The target is a cysteine peptidase family C39 domain-containing protein from Pseudomonadota, possibly just one domain of it: MRRVVQQDRTGCGLACIAILAGTEYSNVKDVALGLFNLESNDEFYTSASELQKLGQEFNLNVGGKRRVFKGFNALPDLAILAINYREKEDTWHWVVYCRDGGNEFVLDPKKAVKTDRRTDFGRLAKSTRWFMAVKRT

The starting design is a 69-residue minibinder: KLSRLKKFKTTRKFRRALRKRRALETGVEPDEDEVDNEGEPFTPEEIELFKAFLAAQGIPFDESFLALQ

Here is the predicted structure of the unmutated complex.
């Protein structure tokens, strides 16, 4: 599983789908434009239900509801996390969590993130509000 | 024209209000582990309540609100 950097400021949800599907950001964006009747310069913030619908187009079973985050030990092996919730704007950032045997990491599509795999779980735990379970089909 | 972000925020506000109303009417508390009932289509009754909610906010309704479900 490889980190995909978002190509739009608001495109973290699209990038999470690209990470999970093992495809390019542009492929996911093209599908999202058609699926959600968007233009190339629109806002690409994605709701939980939109992540579910978009994931279905890429053979991903994404839960359609945000679930309360209760620590990394309570997560499924594959999840999308809502981090850095901003209450005033009611916005957050989407990232991918993976547990593969003894290896845990987060793939963060934000361009400013300097590492391919985040393992700063102390900081991540403090900033994570919700998750969505993911299964490959 | 309302931005997608504002449409999401408004729709989430309505869903929270609806959950609270239903809990009071039925005495059944919502699932504590779920944030909202995102992804569930509104019933015809809920669409009328939503239109009224938008009107009270001074927000014009259009069909794109329903596509955000």
């Amino acid at each position: 599983m490889r980190r995909v950097v978002q190509q739009d400021r608001t495109g973290c949800g699209l990038a999470c789908i690209a990470i999970l599907a093992g495809t390019e950001y542009s492929n996911v964006k093209d599908v999202a434009l058609g699926l959600f009747n968007l233009e190339s310069n629109d806002e690409f913030y994605t709701s939980a239900s939109e992540l579910q619908k978009l994931g279905q187009e890429f053979n991903l079973n994404v839960g359609g509801k945000r679930r309360v985050f209760k620590g990394f030990n309570a997560l499924p092996d594959l999840a999308i996390l809502a981090i850095n919730y901003r209450e005033k704007e009611d916005t957050w950032h989407w990232v991918v969590y993976c547990r593969d045997g003894g290896n845990e990491f987060v793939l963060d599509p934000k361009k400013a993130v300097k590492t391919d795999r985040r393992t700063d779980f102390g900081r991540l735990a403090k900033s994570t509000r919700w998750f969505m379970a993911v299964k490959r089909t | 024209k309302l931005s997608r972000l504002k449409k999401f925020k408004t729709t989430r506000k309505f869903r929270r209000a609806l959950r609270k109303r239903r809990a009071l009417e039925t005495g059944v508390e919502p699932d504590e582990d779920e944030v909202d009932n995102e992804g569930e289509p509104f019933t015809p009754e809920e669409i009328e309540l939503f239109k009224a909610f938008l009107a009270a906010q001074g927000i014009p309704f259009d069909e794109s609100f329903l596509a955000l479900q």

The site has two main parts. The binder's first helix lays R4, L5, F8, K9 and R12 against a surface where the target's acidic E43, E50 and D90 mix with its aromatic Y45 and W92. A largely acidic binder stretch, from D33 to E40, follows the target strand carrying K65, R66, R67 and V68. The binder's tail also reaches target S49 and K53. Nothing here is measured experimentally: all structures and binding effects are computed predictions.

Each candidate is made from the template, meaning the best design so far, and compared with it.

## Candidate 1: R12→I

What is the expected affinity change for R12→I?

Prediction: A decrease. In the first helix, R12 forms a salt bridge with target D90, hydrogen-bonds to its backbone and rests against target W92. Isoleucine can make neither polar link, and the candidate has no reliable pose. Those links seem to outweigh arginine's closeness to the like-charged target R66.

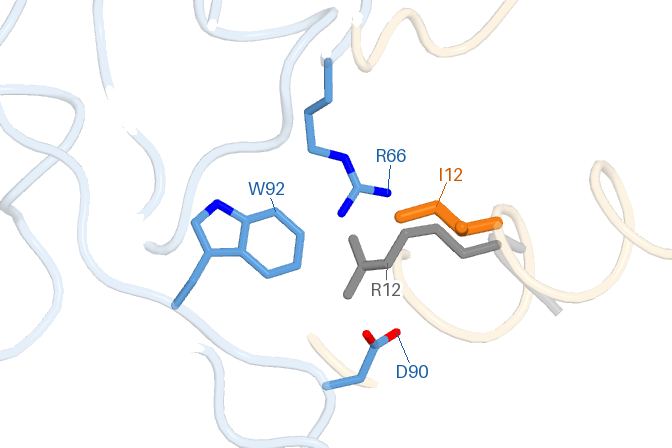
R12→I overlaid on the template's pose, with the old side chain gray, the new one orange and target R66, D90 and W92 blue. These views use one predicted model apiece and draw its polar contacts as dashes; the text goes by what most predictions agree on, which may be fewer bonds.

## Candidate 2: E32→T

In what direction, if any, would E32→T move binding?

Prediction: It stays about level. Either side chain at this loop position only grazes target V68. Binder D36 loses its salt bridge to target R66 at no evident cost, and the template stays.

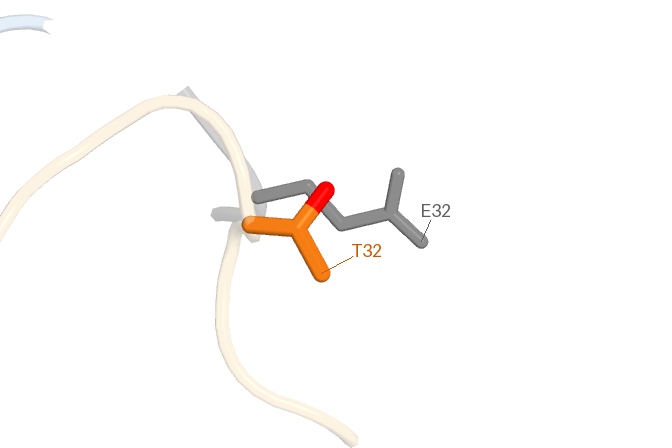
E32→T, with no target residue near enough to draw.

## Candidate 3: R4→Y

Does R4→Y compromise binding?

Prediction: Yes, it does. Early in the first helix, R4 pairs with target E50, touches target L38 and hydrogen-bonds to the target backbone at E43 and Y45. Tyrosine lacks the charge and the multiple hydrogen-bond donors, which may be why its binding arrangement is uncertain.

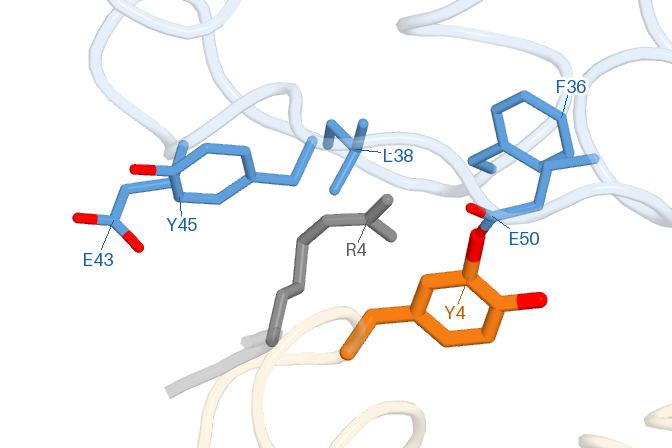
R4→Y beside target F36, L38, E43, Y45 and E50.

## Candidate 4: R4→H

Would the R4→H candidate bind less or more avidly than the template?

Prediction: Less avidly. Histidine can form hydrogen bonds, but it is shorter than arginine and mostly neutral, so it probably cannot span target E50 and the nearby backbone. Again no dependable pose emerges, and R4 stays.

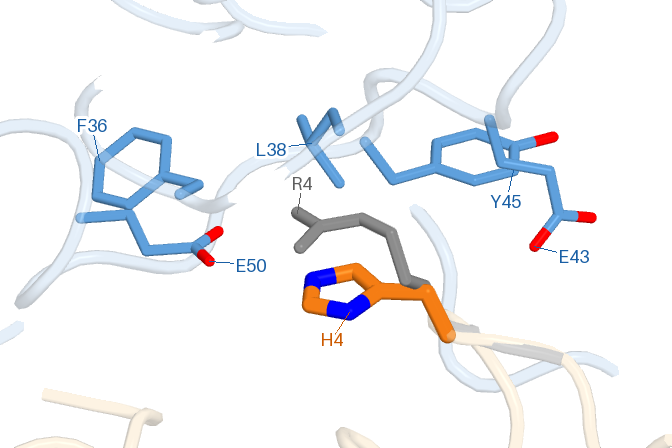
R4→H overlaid on the template's pose, near target L38, E43, Y45 and E50.

## Candidate 5: F8→M

Any binding penalty from F8→M?

Prediction: None; it is a bonus. In the first helix, F8 lies against target S47 and E50, whereas M8 lies along target Y45, T46 and S47. A flexible nonpolar chain may follow this loop better than a rigid ring. Although binder R4 loses a hydrogen bond to the backbone of target E43, this candidate becomes the template.

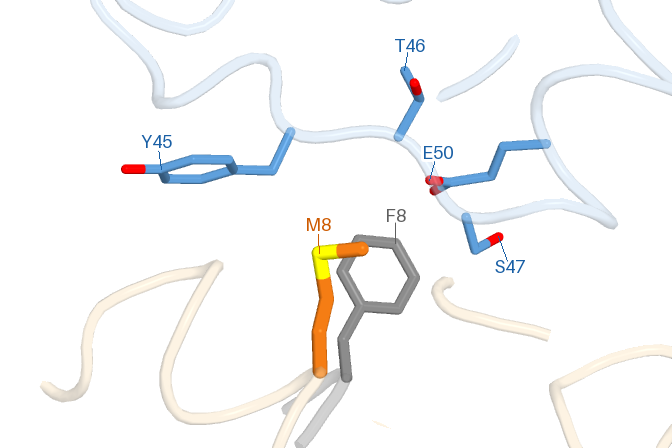
F8→M with target Y45, T46, S47 and E50.

## Candidate 6: K9→R

What affinity change is expected from K9→R?

Prediction: None to speak of. Both positive side chains reach from the first helix to rest on target D90, and a hydrogen bond simply shifts along the target backbone from K88 to E89. The trade looks even, and K9 remains.

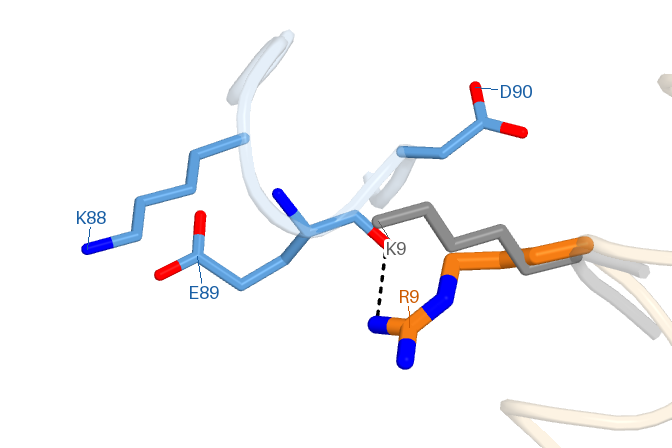
K9→R next to target K88, E89 and D90.

## Candidate 7: R4→F

Which way, if at all, would R4→F move binding?

Prediction: Sharply downward. Phenylalanine offers neither the salt bridge to target E50 nor the hydrogen bond to the backbone of target Y45, and the binder cannot be placed with confidence. Three different rings have now fallen short here, suggesting that arginine's charge and reach matter more than bulk.

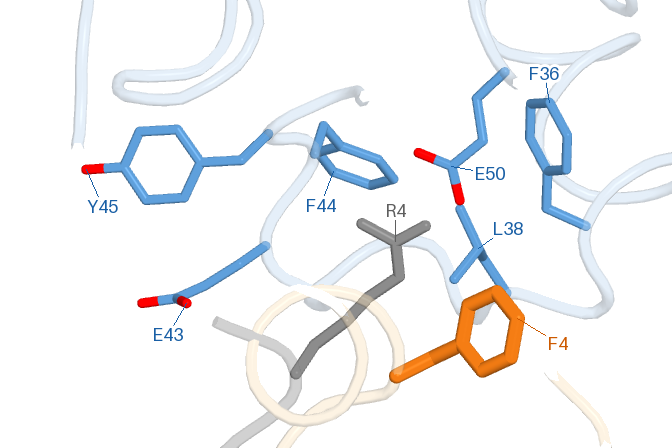
R4→F among target F36, L38, E43, F44, Y45 and E50.

## Candidate 8: L68→F

Is binding compromised by L68→F?

Prediction: No, it is strengthened. In the binder's third helix, L68 hardly reaches target E50, while the larger phenylalanine settles against it. Elsewhere, binder V35 gains contact with target R67 and binder N37 a hydrogen bond to target R66, while the first helix loses some hydrogen bonds and regains another. The benefit may therefore reflect both local packing and a wider adjustment. F68 joins the template.

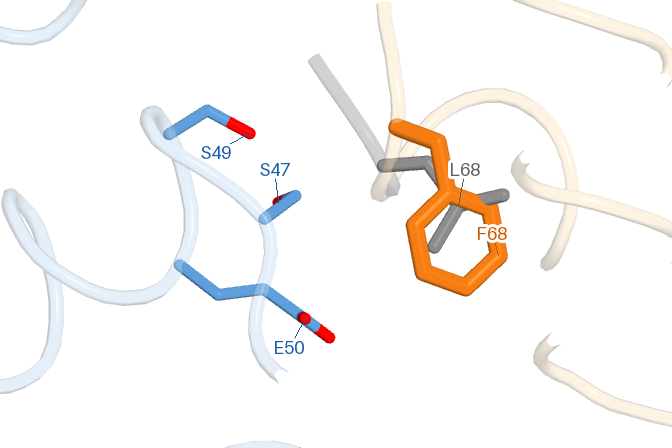
L68→F near target S47, S49 and E50, with the old binder overlaid on the new pose.

## Candidate 9: M8→H and A23→F

With M8→H and A23→F, does the binder hold on less or more avidly?

Prediction: Less avidly. H8 gains a hydrogen bond to target E50 but gives up methionine's packing along target Y45 to S47. Position 23, farther along the same helix, makes no lasting target contact either way. Lost packing is a plausible cause, but the edits are not tested separately, and neither is kept.

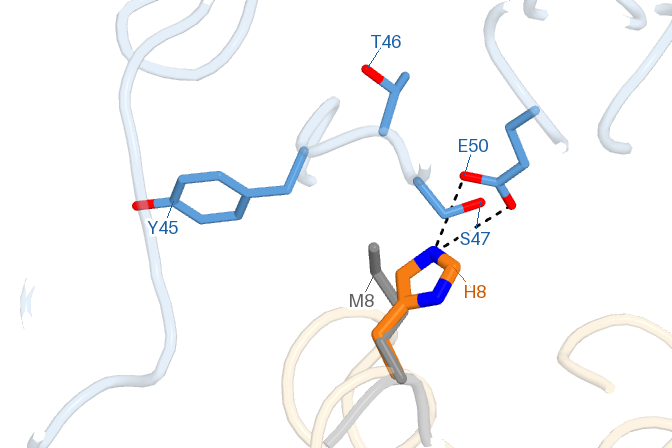
M8→H with target Y45, T46, S47 and E50.

## Candidate 10: M8→Q and E32→D

Any binding penalty from M8→Q together with E32→D?

Prediction: Yes, a penalty. Q8 hydrogen-bonds to target E50 and the backbone of target Y45, while D32 only skims target V68 and K70. Polar links again seem a poor exchange for methionine's packing, although the second edit and shifting contacts along the target strand leave the cause open.

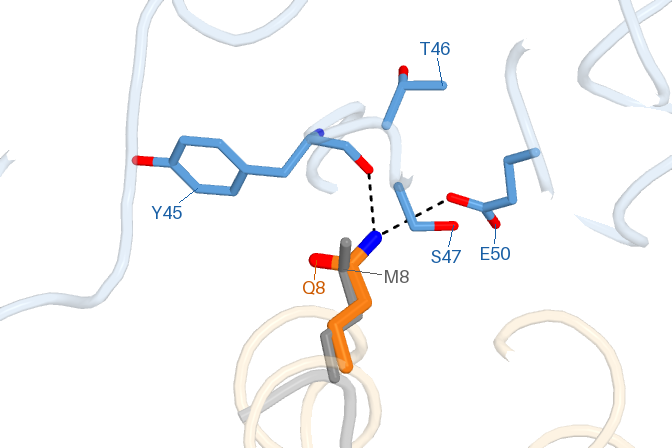
M8→Q beside target Y45, T46, S47 and E50.

## Candidate 11: E38→Y

What is the expected affinity change for E38→Y?

Prediction: A large decrease. In the template, loop residue E38 lies against target K65 and R66 and forms a salt bridge with the latter. A bulky, neutral ring probably suits this basic spot poorly, and no trustworthy pose is found.

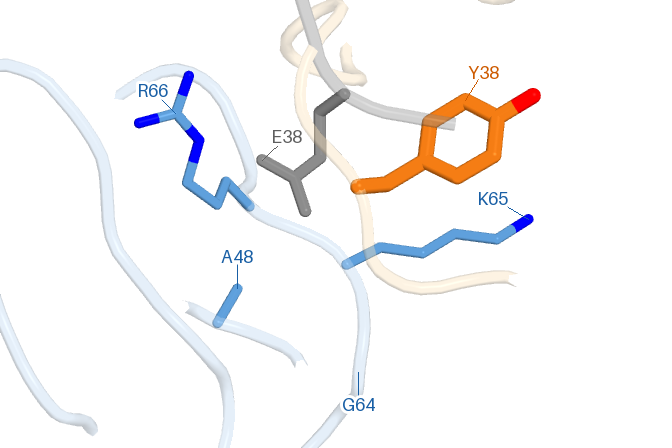
E38→Y near target A48, G64, K65 and R66.

## Candidate 12: E34→V

In what direction, if any, would E34→V move binding?

Prediction: Upward. In the current template, loop residue E34 merely brushes target V68, whereas V34 nestles against target K65. Binder V35 gains a backbone-to-backbone hydrogen bond with target R66, and binder D36 a salt bridge to it. Valine favors extended backbones, so it may help this stretch pair with the target strand. V34 is carried forward.

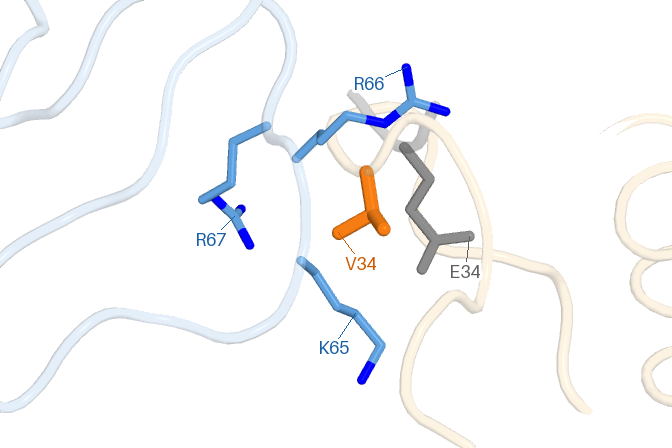
E34→V alongside target K65, R66 and R67.

## Candidate 13: R12→M

Does R12→M compromise binding?

Prediction: Yes, severely. Methionine keeps the contact with target W92 but loses both the salt bridge and the hydrogen bond to target D90. Covering the tryptophan is apparently not enough, which points to arginine's charged tip as the important part.

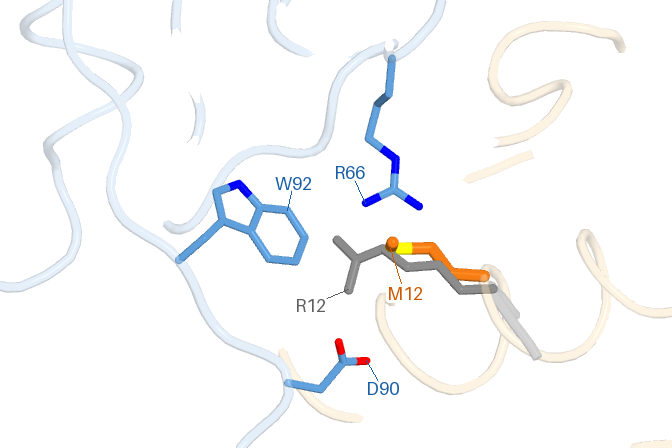
R12→M with target R66, D90 and W92.

## Candidate 14: S3→R

Would the S3→R candidate bind less or more avidly than the template?

Prediction: About equally avidly. Just before the first helix, S3 scarcely meets target E43, while R3 forms a salt bridge with it. A charge pair at the rim may gain little over contact with water. The template keeps S3.

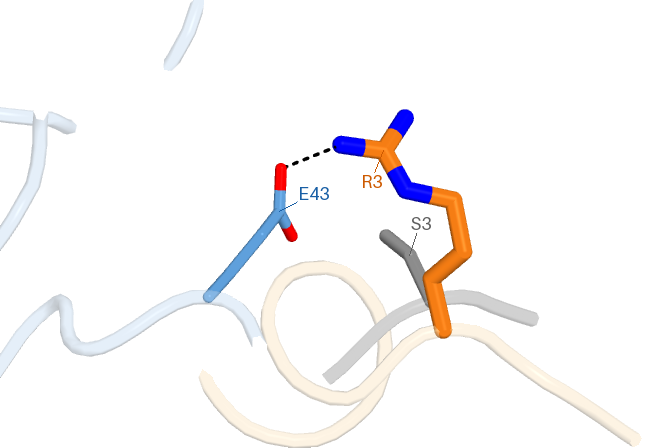
S3→R next to target E43.

## Candidate 15: T11→L and G39→A

Is there a binding penalty from T11→L with G39→A?

Prediction: No, there is a bonus. Position 11, in the first helix, has no persistent target contact before or after. In the loop, G39 lightly touches target S49, and A39 also brushes target Q52 and G64.

Elsewhere, binder D36 pairs its backbone with that of target R66, binder N37 meets target K65, and the backbone of binder A67 bonds to target K53, while binder V35 and E38 shed some contacts. Leucine might steady the helix and alanine restrain the loop, but neither can be credited alone. Both enter the template.

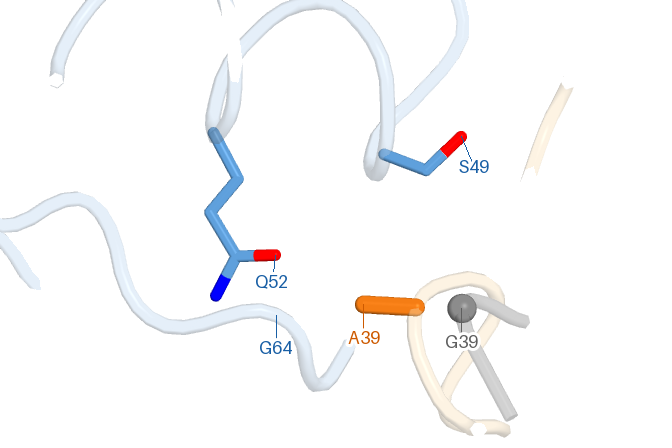
G39→A near target S49, Q52 and G64.

## Candidate 16: E38→P

How is affinity expected to change with E38→P?

Prediction: It falls steeply. In this template, E38 hydrogen-bonds to the backbone of target A48 and S49. These begin a helix, where exposed amide groups welcome a negative side chain. Proline rests on target R66 instead, giving up those bonds and perhaps distorting the binder's loop.

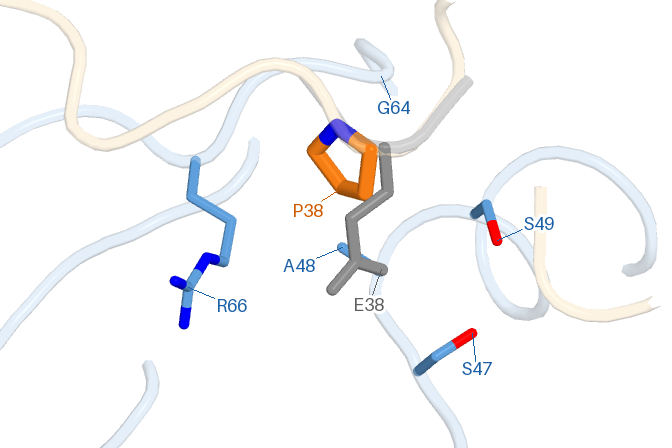
E38→P among target S47, A48, S49, G64 and R66.

## Candidate 17: R12→V

Which way, if at all, does R12→V shift binding?

Prediction: Far downward. Valine is short and uncharged, so it cannot reproduce arginine's links to target D90 and may not reach target W92. It is also a poor helix former. No convincing pose results, so these reasons remain inferences.

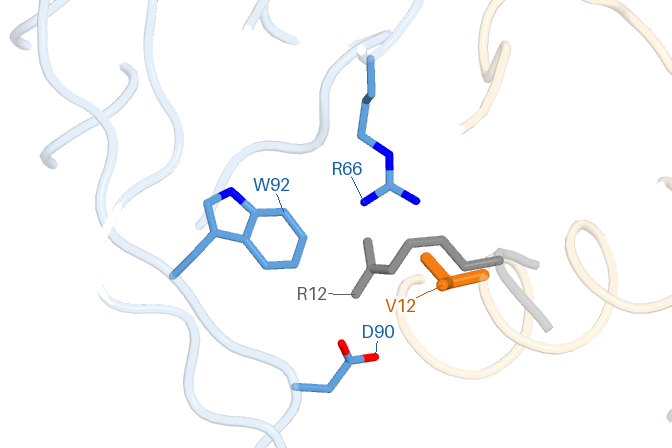
R12→V beside target R66, D90 and W92.

## Candidate 18: E38→G

Is binding compromised by E38→G?

Prediction: Yes, it is. Glycine makes a backbone-to-backbone hydrogen bond with target G64 but has no side chain to reach target A48 and S49. The new bond, or greater flexibility, may explain why the loss is smaller than with proline. E38 stays.

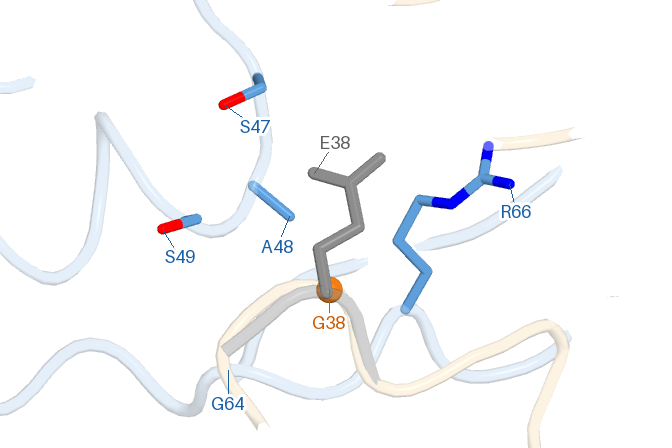
E38→G with target S47, A48, S49, G64 and R66.

## What the predictions favor

The best design is candidate 15, which carries F8→M, T11→L, E34→V, G39→A and L68→F: KLSRLKKMKTLRKFRRALRKRRALETGVEPDEDVVDNEAEPFTPEEIELFKAFLAAQGIPFDESFLAFQ

It is predicted to bind far better than the starting design, and its interface is modelled with confidence.

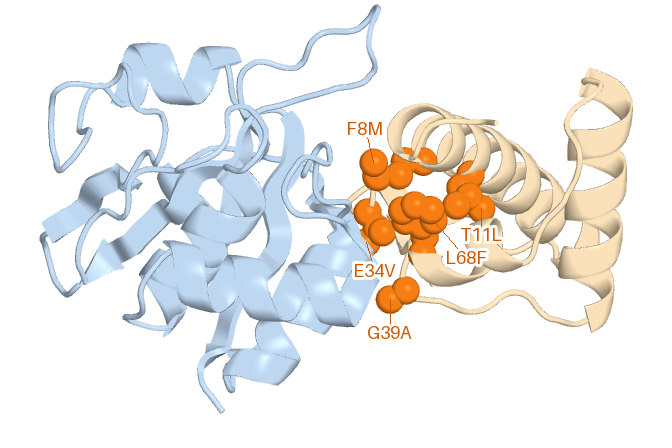
The final complex, with the target pale blue, the binder pale orange and side chains that differ from the start as orange spheres.

On the binder's first helix, the predictions favor arginine at positions 4 and 12, where it pairs with target E50 and D90 respectively and also bonds to the target backbone. Between them they favor nonpolar packing, with methionine at 8 against target Y45 and S47. Binder L5 covers target Y45 and T91, though no alternative is tested, and position 9 accepts lysine or arginine.

Along the target's basic strand, they favor valine at binder position 34 against target K65. Its unedited neighbors D33, V35 and D36 pair with the target backbone, and the aspartates form salt bridges to target K70 and R66. Glutamate is preferred at binder position 38, facing the backbone of target A48 and S49, and phenylalanine at 68, against target E50. Binder L11 and A39 are supported only as a pair.

The predictions argue against rings at binder position 4, nonpolar side chains at 12, and tyrosine, proline or glycine at 38. Less firmly, they argue against polar side chains at 8. The single edits at 3 and 32 change little, even when one adds a salt bridge, so a new contact alone is no promise of better predicted binding.